The starting design was a nanobody (VHH) modelled against a glycosyltransferase 2-like domain-containing protein from Yersinia. It sat across a patch of helices and loops, meeting the target with its framework as well as its complementarity-determining regions (CDRs). All structures and binding effects described here were computed, not measured.

Target sequence, possibly a single domain of the protein: MISVTVFTPTFNRAHVLKRCYLSILEQDRDDIEWLIVDDGSTDNTAEVVDSFKIENKLNIKYIYQDNSGKQAAWNKAVENASGEYFIGLDSDDAFIAGSINKLLSMNAVFDDKEIIGIRAISVSSETLKPNNYYLSNEDKKSSWFDEFSSGIRGERIDFFKTELLRKYLYPVASGINFIPEIWFYSTVAKEYCFYYGSIPVRIFFDDDKNNRLSKSSIKKKCNRPLYIA

Starting nanobody: QVQLQESGGGLVQAGGSLRLSCAASGITISDYRVAWYRQTPGKQRERIAIIFLSGKINYVDSVKGRFTISRDDAKNTMYLQMNSLIPEDTAVYYCNLEKVINLVGYDFWGRGTQVTVSS

This is the structural model for those sequences.
Amino acid sequence: MISVTVFTPTFNRAHVLKRCYLSILEQDRDDIEWLIVDDGSTDNTAEVVDSFKIENKLNIKYIYQDNSGKQAAWNKAVENASGEYFIGLDSDDAFIAGSINKLLSMNAVFDDKEIIGIRAISVSSETLKPNNYYLSNEDKKSSWFDEFSSGIRGERIDFFKTELLRKYLYPVASGINFIPEIWFYSTVAKEYCFYYGSIPVRIFFDDDKNNRLSKSSIKKKCNRPLYIA
Amino acid sequence: QVQLQESGGGLVQAGGSLRLSCAASGITISDYRVAWYRQTPGKQRERIAIIFLSGKINYVDSVKGRFTISRDDAKNTMYLQMNSLIPEDTAVYYCNLEKVINLVGYDFWGRGTQVTVSS
């Protein structure tokens, strides 16, 4: 019954979760699961999530873990996701209205069994435009190796087939604090391609009044891998 | 001032029917998702029927086929027709108007009306 799992890793982000939440509600759907993995927050994150659950406007799954990093949170989410499709949305980001409906309208691309996901567009809150991104003139199947080789680094967001994604859990182990996203994409690219689309899906906030940075962990605006403590 | 007023609740025998109404003032219901919720003591409030902005209608499984949500935009009123009532339908019923526009949430609730289904 769940079409899409929206995964949000969070760590001491109570103050920005509301905007993320409202953007999911704005999608106007009853088949979205919001899967929040709390990576050991010590602020009022749990209370804020409880307030959203009490509103009962969205299907929310909340998983708390001892602070183990974003990769461990990702694995937890992929293992527990109920949606046919899986998309990550960081706690300080927002969906563009109508974007989930647009992505679901493209589900026929997954008839190609080499496609693991749709790579869609992220835009800046300040400009409402993306950075220069790979395949800006054309929507098509392509390899992530080709994207990486292009040197074009415009930010994208991925909409995955959940069952295929489960083959690519991060190899987290005792003493490993960080595994870069390049490991994930390069591993996936050995077997799968993406469908690269020009659909704007995510807003990232360049100069948010809320604190975007903490000394413990921060996702950067250009969507580069970050250390998460 | 926005006000939502439920009516039509009360006591009914199992197998019976009730029609709940919710009249809105100070707000135009056609701009909102319209929903009915219910709550039993000690439990979380449950959304049982909704009309989305798209016009799509959904029900929870426990009421599907027995309950019908509708709205009359000209009368600025929403309804819940409840047929084949069972004791498990006993709850306080709330009407709700909700939307999110440009990441701003709007959420309005009625005061609630008691429905009691005797066996």

Numbering is sequential along each chain and follows no antibody scheme. In CDR3, Val100 and Leu103 lay along the target helix spanning Arg19 to Glu26. Arg33 of CDR1 and several CDR2 residues met the charged target loop of Asp28, Arg29 and Asp30. The binder's Tyr37, Asn96, Glu98 and Asp107 gathered around target Lys57, while framework Gln44 and Arg45 hydrogen-bonded to target Lys53 and Asn56. Each variant was built on and compared with the best design so far, the incumbent.

With isoleucine in place of Val100, predicted binding was far weaker. Both side chains rested against target Leu22, Leu25 and Glu26, so the contacts did not explain the loss. The site may have been too snug for even one more carbon.

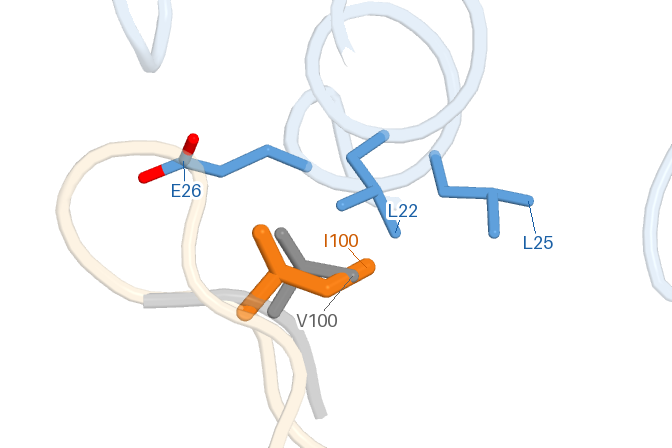
Isoleucine in place of Val100, with the old side chain in gray, the new one in orange, and target Leu22, Leu25 and Glu26 in blue. Here and below, any dashes link polar atoms that lie close in one sampled model; some don't hold up in repeat predictions, and the text doesn't count them.

Tryptophan in place of Asn96, at the base of CDR3, was predicted to impair binding. Asparagine had hydrogen-bonded to target Lys57, whereas the indole only lay against it. A large ring may have fitted poorly among the residues surrounding that lysine.

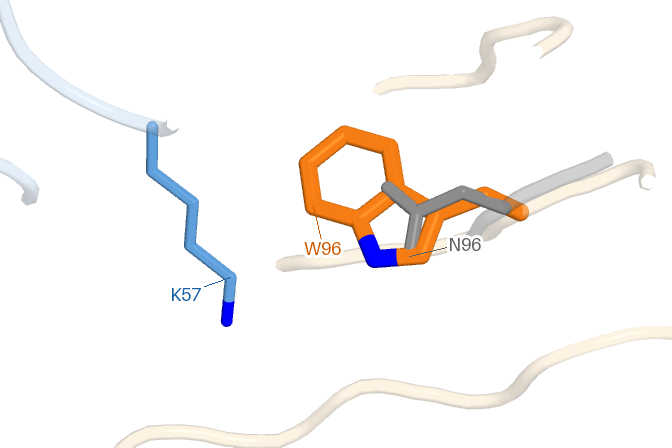
Tryptophan in place of Asn96, beside target Lys57.

Lysine in place of Asn58 in CDR2 left predicted affinity about the same, and the incumbent stayed. A hydrogen bond to target Asp30 gave way to simple packing. Although the charges were complementary, no salt bridge appeared.

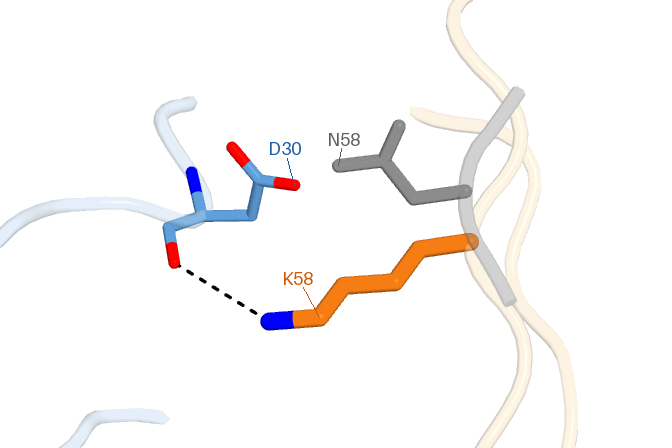
Lysine in place of Asn58, beside target Asp30.

Leucine in place of Gly105 in CDR3 increased predicted affinity and was carried forward. Either residue only grazed target Leu22, so direct contact offered little explanation. Leucine allows the backbone less freedom than glycine and may have steadied the loop.

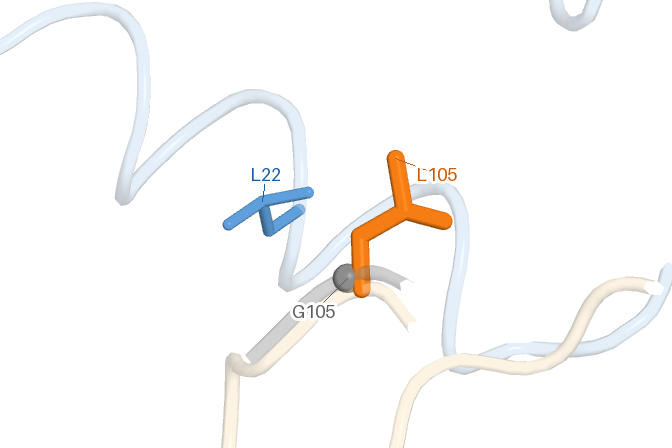
Leucine in place of Gly105, near target Leu22.

With tyrosine in place of Leu53 in CDR2, the modelled interface deteriorated. Tyrosine kept both the packing and the backbone hydrogen bond with target Asp28, but the binder's neighbouring Ser54 lost its own backbone bond to that aspartate. Accommodating the ring may have disturbed the turn.

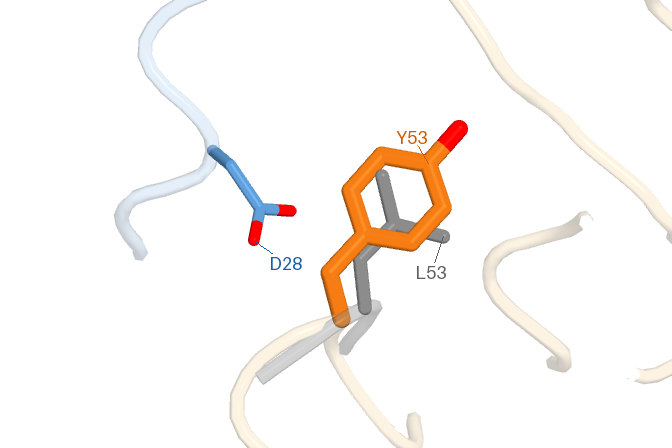
Tyrosine in place of Leu53 at target Asp28, with the old binder laid onto the new pose.

Tyrosine in place of Asn96 was expected to hurt binding. In this incumbent the asparagine only brushed target Lys57, while tyrosine both leaned on it and hydrogen-bonded to it, so the contacts did not account for the result. Together with the tryptophan variant, it suggested that aromatic bulk was unwelcome here even when it supplied a hydrogen bond.

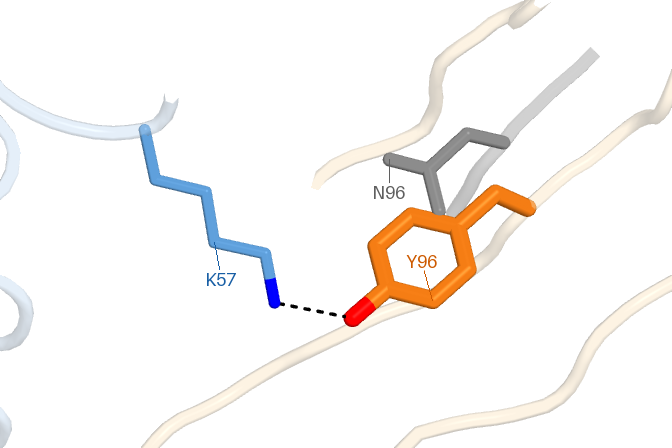
Tyrosine in place of Asn96, beside target Lys57.

Glutamate in place of Asn102 in CDR3 sharply decreased predicted affinity. Asparagine had made a backbone hydrogen bond to target Glu26, but the variant could not be placed reliably, leaving its contacts unknown. Repulsion between the new carboxylate and Glu26 was one possible cause.

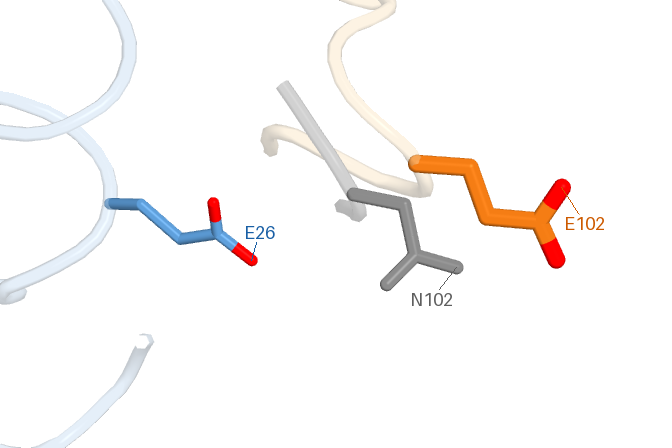
Glutamate in place of Asn102 near target Glu26, with the variant laid onto the earlier design's pose.

With leucine in place of Phe52 in CDR2, predicted binding was stronger, and this variant became the incumbent. Phenylalanine had covered target Asp28, Arg29 and Asp30, whereas leucine lay against only Asp28 and Arg29. The smaller side chain may have followed the loop better without crowding Asp30.

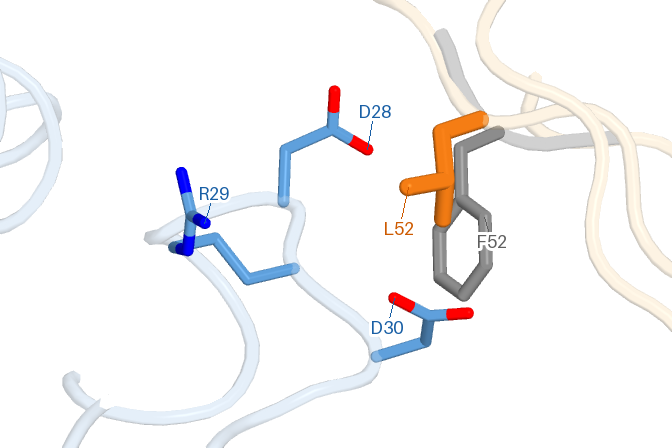
Leucine in place of Phe52, with target Asp28, Arg29 and Asp30.

Tyrosine in place of the new Leu52 weakened predicted binding. The ring again extended beyond target Asp28 and Arg29 to Asp30, against which the binder's Lys56 now packed instead of Asn58. This fitted the idea that a larger residue at position 52 interfered with how the rest of CDR2 met Asp30.

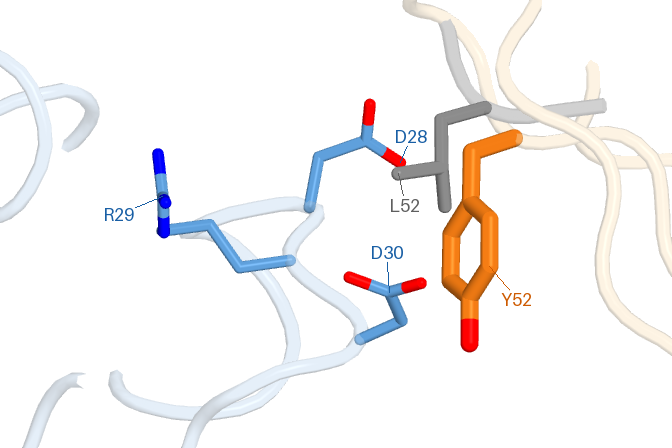
Tyrosine in place of Leu52, with target Asp28, Arg29 and Asp30.

Alanine in place of Val34 in CDR1, together with tyrosine in place of Glu98 in CDR3, improved the modelled interface, and both mutations were kept. Position 34 had no consistent contact with the target before or after. Tyrosine gave up glutamate's salt bridge to target Lys57 but still lay against that lysine and also reached target Leu25. Hydrogen bonds appeared from the binder's Tyr37 to the backbone of target Asn56, and from its Asn96 to Lys57. A ring spanning the leucine and the lysine's hydrocarbon stem was a plausible source of the gain, but neither mutation was tested alone.

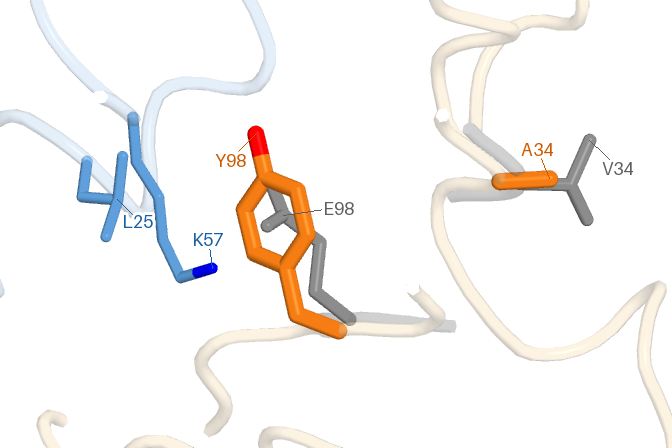
Tyrosine in place of Glu98 and alanine in place of Val34, with target Leu25 and Lys57.

Phenylalanine in place of Leu53 decreased predicted affinity. The backbone hydrogen bond to target Asp28 survived, but the packing there did not. Farther away, target Lys57 lost its hydrogen bond with the binder's Asn96 and the contact it had by then acquired with Leu105. As with tyrosine, a flat ring seemed to suit this turn less well than a branched side chain.

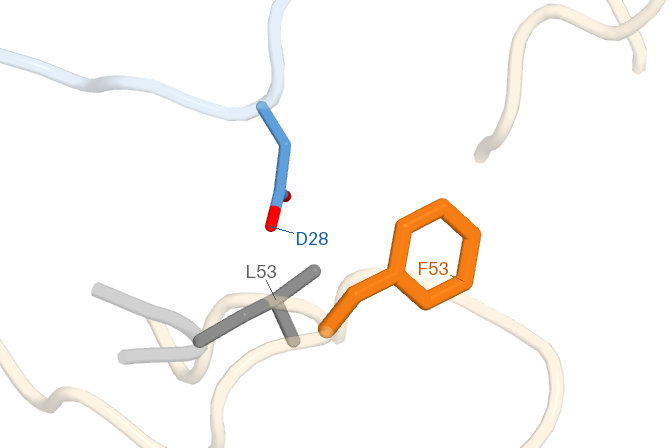
Phenylalanine in place of Leu53, beside target Asp28.

Arginine in place of Leu52 was predicted to impair binding. It stretched along the target loop and formed salt bridges with Asp28 and Asp30. However, the binder's Arg33 and Tyr37 lost their hydrogen bonds to the target backbone at Leu25 and Asn56, and its Leu53 stopped packing against Asp28. The new charge pairs apparently did not repay the poorer fit elsewhere.

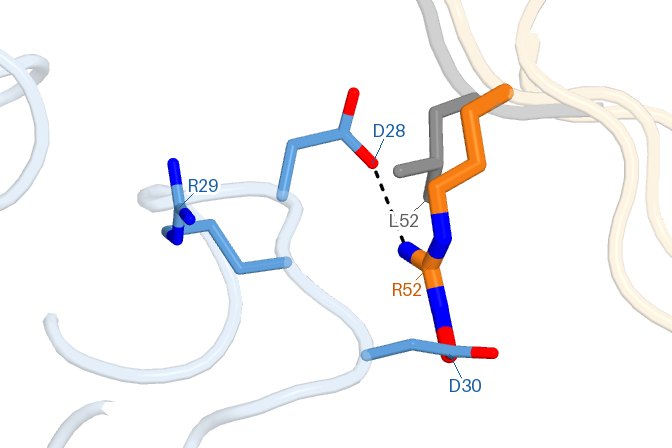
Arginine in place of Leu52, with target Asp28, Arg29 and Asp30.

Valine in place of Ile101 in CDR3 made no clear difference to predicted binding and was not adopted. Both residues only skimmed target Glu26, consistent with a peripheral role. The binder's Lys56 was no longer close to the like charge of target Arg29, with no evident benefit.

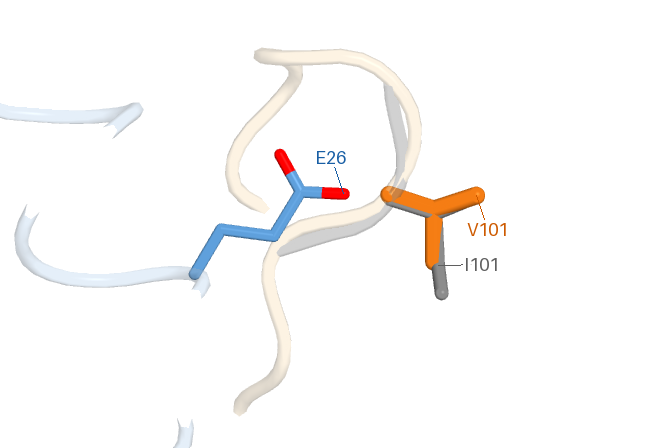
Valine in place of Ile101, near target Glu26.

With tyrosine in place of Val100, the modelled interface deteriorated greatly. The ring met target Leu22 and Glu26 but missed Leu25, and the nanobody shifted. In CDR3, Asn102 lost its backbone hydrogen bond to Glu26 and Leu103 came away from Leu22, although Arg33 in CDR1 gained a salt bridge to Glu26. Like the isoleucine variant, this pointed to a tight size limit at position 100.

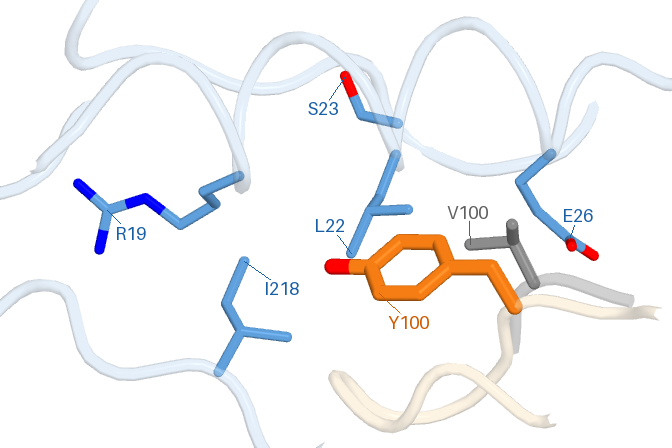
Tyrosine in place of Val100 with target Arg19, Leu22, Ser23, Glu26 and Ile218, the old binder being laid onto the new pose.

Tryptophan in place of Leu53, combined with serine in place of Tyr98, was expected to hurt binding. Tryptophan preserved leucine's contacts with target Asp28, but the binder's Ser54 lost its backbone bond there and its Leu52 slid from Asp28 to Asp30. Serine fell short of target Leu25 and scarcely reached Lys57. Either mutation, or both, could have been responsible.

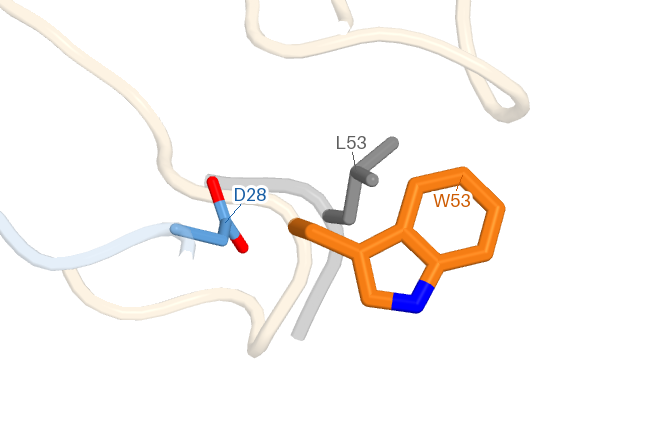
Tryptophan in place of Leu53, beside target Asp28.

With isoleucine in place of Asn58 and glutamate in place of Tyr98, predicted binding was weaker. Isoleucine touched target Asp30 without asparagine's hydrogen bond, while glutamate restored the salt bridge to target Lys57 but gave up Leu25. The binder's Lys56 gained a salt bridge to Asp30. Its Arg33, however, lost packing against target Asp28, and both Arg33 and Tyr37 lost their hydrogen bonds to the target backbone. The result was consistent with a useful role for Tyr98, though the paired mutations could not be separated.

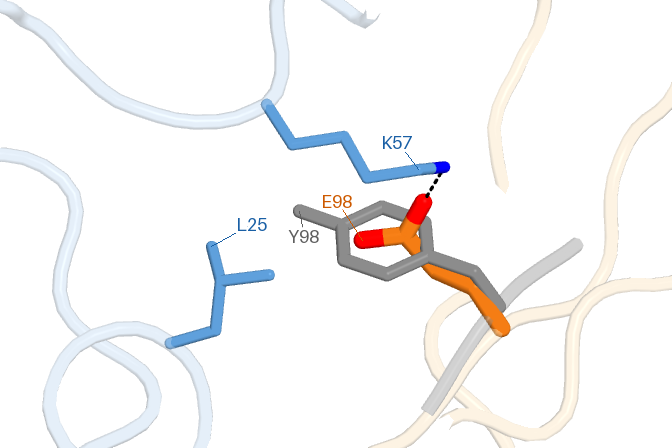
Glutamate in place of Tyr98, with target Leu25 and Lys57.

The best design overall carried alanine in place of Val34, leucine in place of Phe52, tyrosine in place of Glu98 and leucine in place of Gly105. Its predicted binding was far stronger than that of the starting nanobody, and its interface was modelled with confidence.

Final nanobody: QVQLQESGGGLVQAGGSLRLSCAASGITISDYRAAWYRQTPGKQRERIAIILLSGKINYVDSVKGRFTISRDDAKNTMYLQMNSLIPEDTAVYYCNLYKVINLVLYDFWGRGTQVTVSS

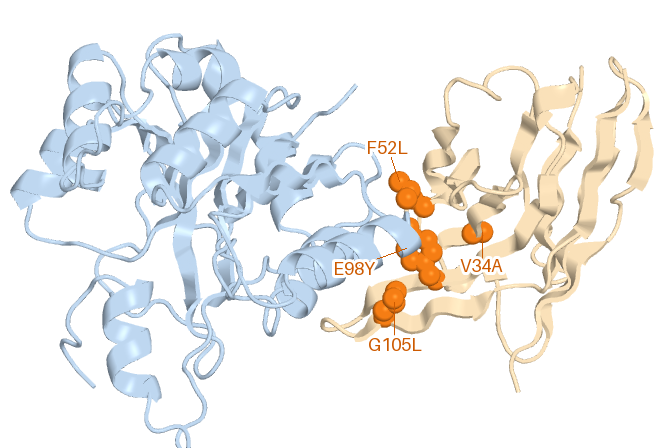
The whole final complex, with the target in pale blue, the binder in pale orange and the side chains that differ from the start as orange spheres.

Along the target helix, the predictions favored a closely fitted CDR3, with a small valine at position 100 against Leu22, Leu25 and Glu26. The binder's Leu103 lay alongside, and its Asn102 and Leu103 made backbone hydrogen bonds to Glu26. Position 101 accepted either isoleucine or valine.

At the target's Asp28 to Asp30 loop, they favored leucines at binder positions 52 and 53, with backbone hydrogen bonds from Leu53 and Ser54 to Asp28. The binder's Arg33, which was never varied, supplied a salt bridge to Asp28. Its Asn58 hydrogen-bonded to Asp30, though lysine served about as well.

Around target Lys57, they favored a small polar residue at binder position 96, leucine at 105 and tyrosine at 98, the last introduced only together with alanine at 34. The binder's Asp107 paired with the lysine's charge, while framework Tyr37, Arg45 and Arg47 hydrogen-bonded to target Asn56 and Lys57.

The predictions argued against enlarging Val100, placing glutamate at 102, putting aromatic rings at 52, 53 or 96, or using arginine at 52. Side chains that fitted the existing pose generally appeared to matter more than an added salt bridge or hydrogen bond.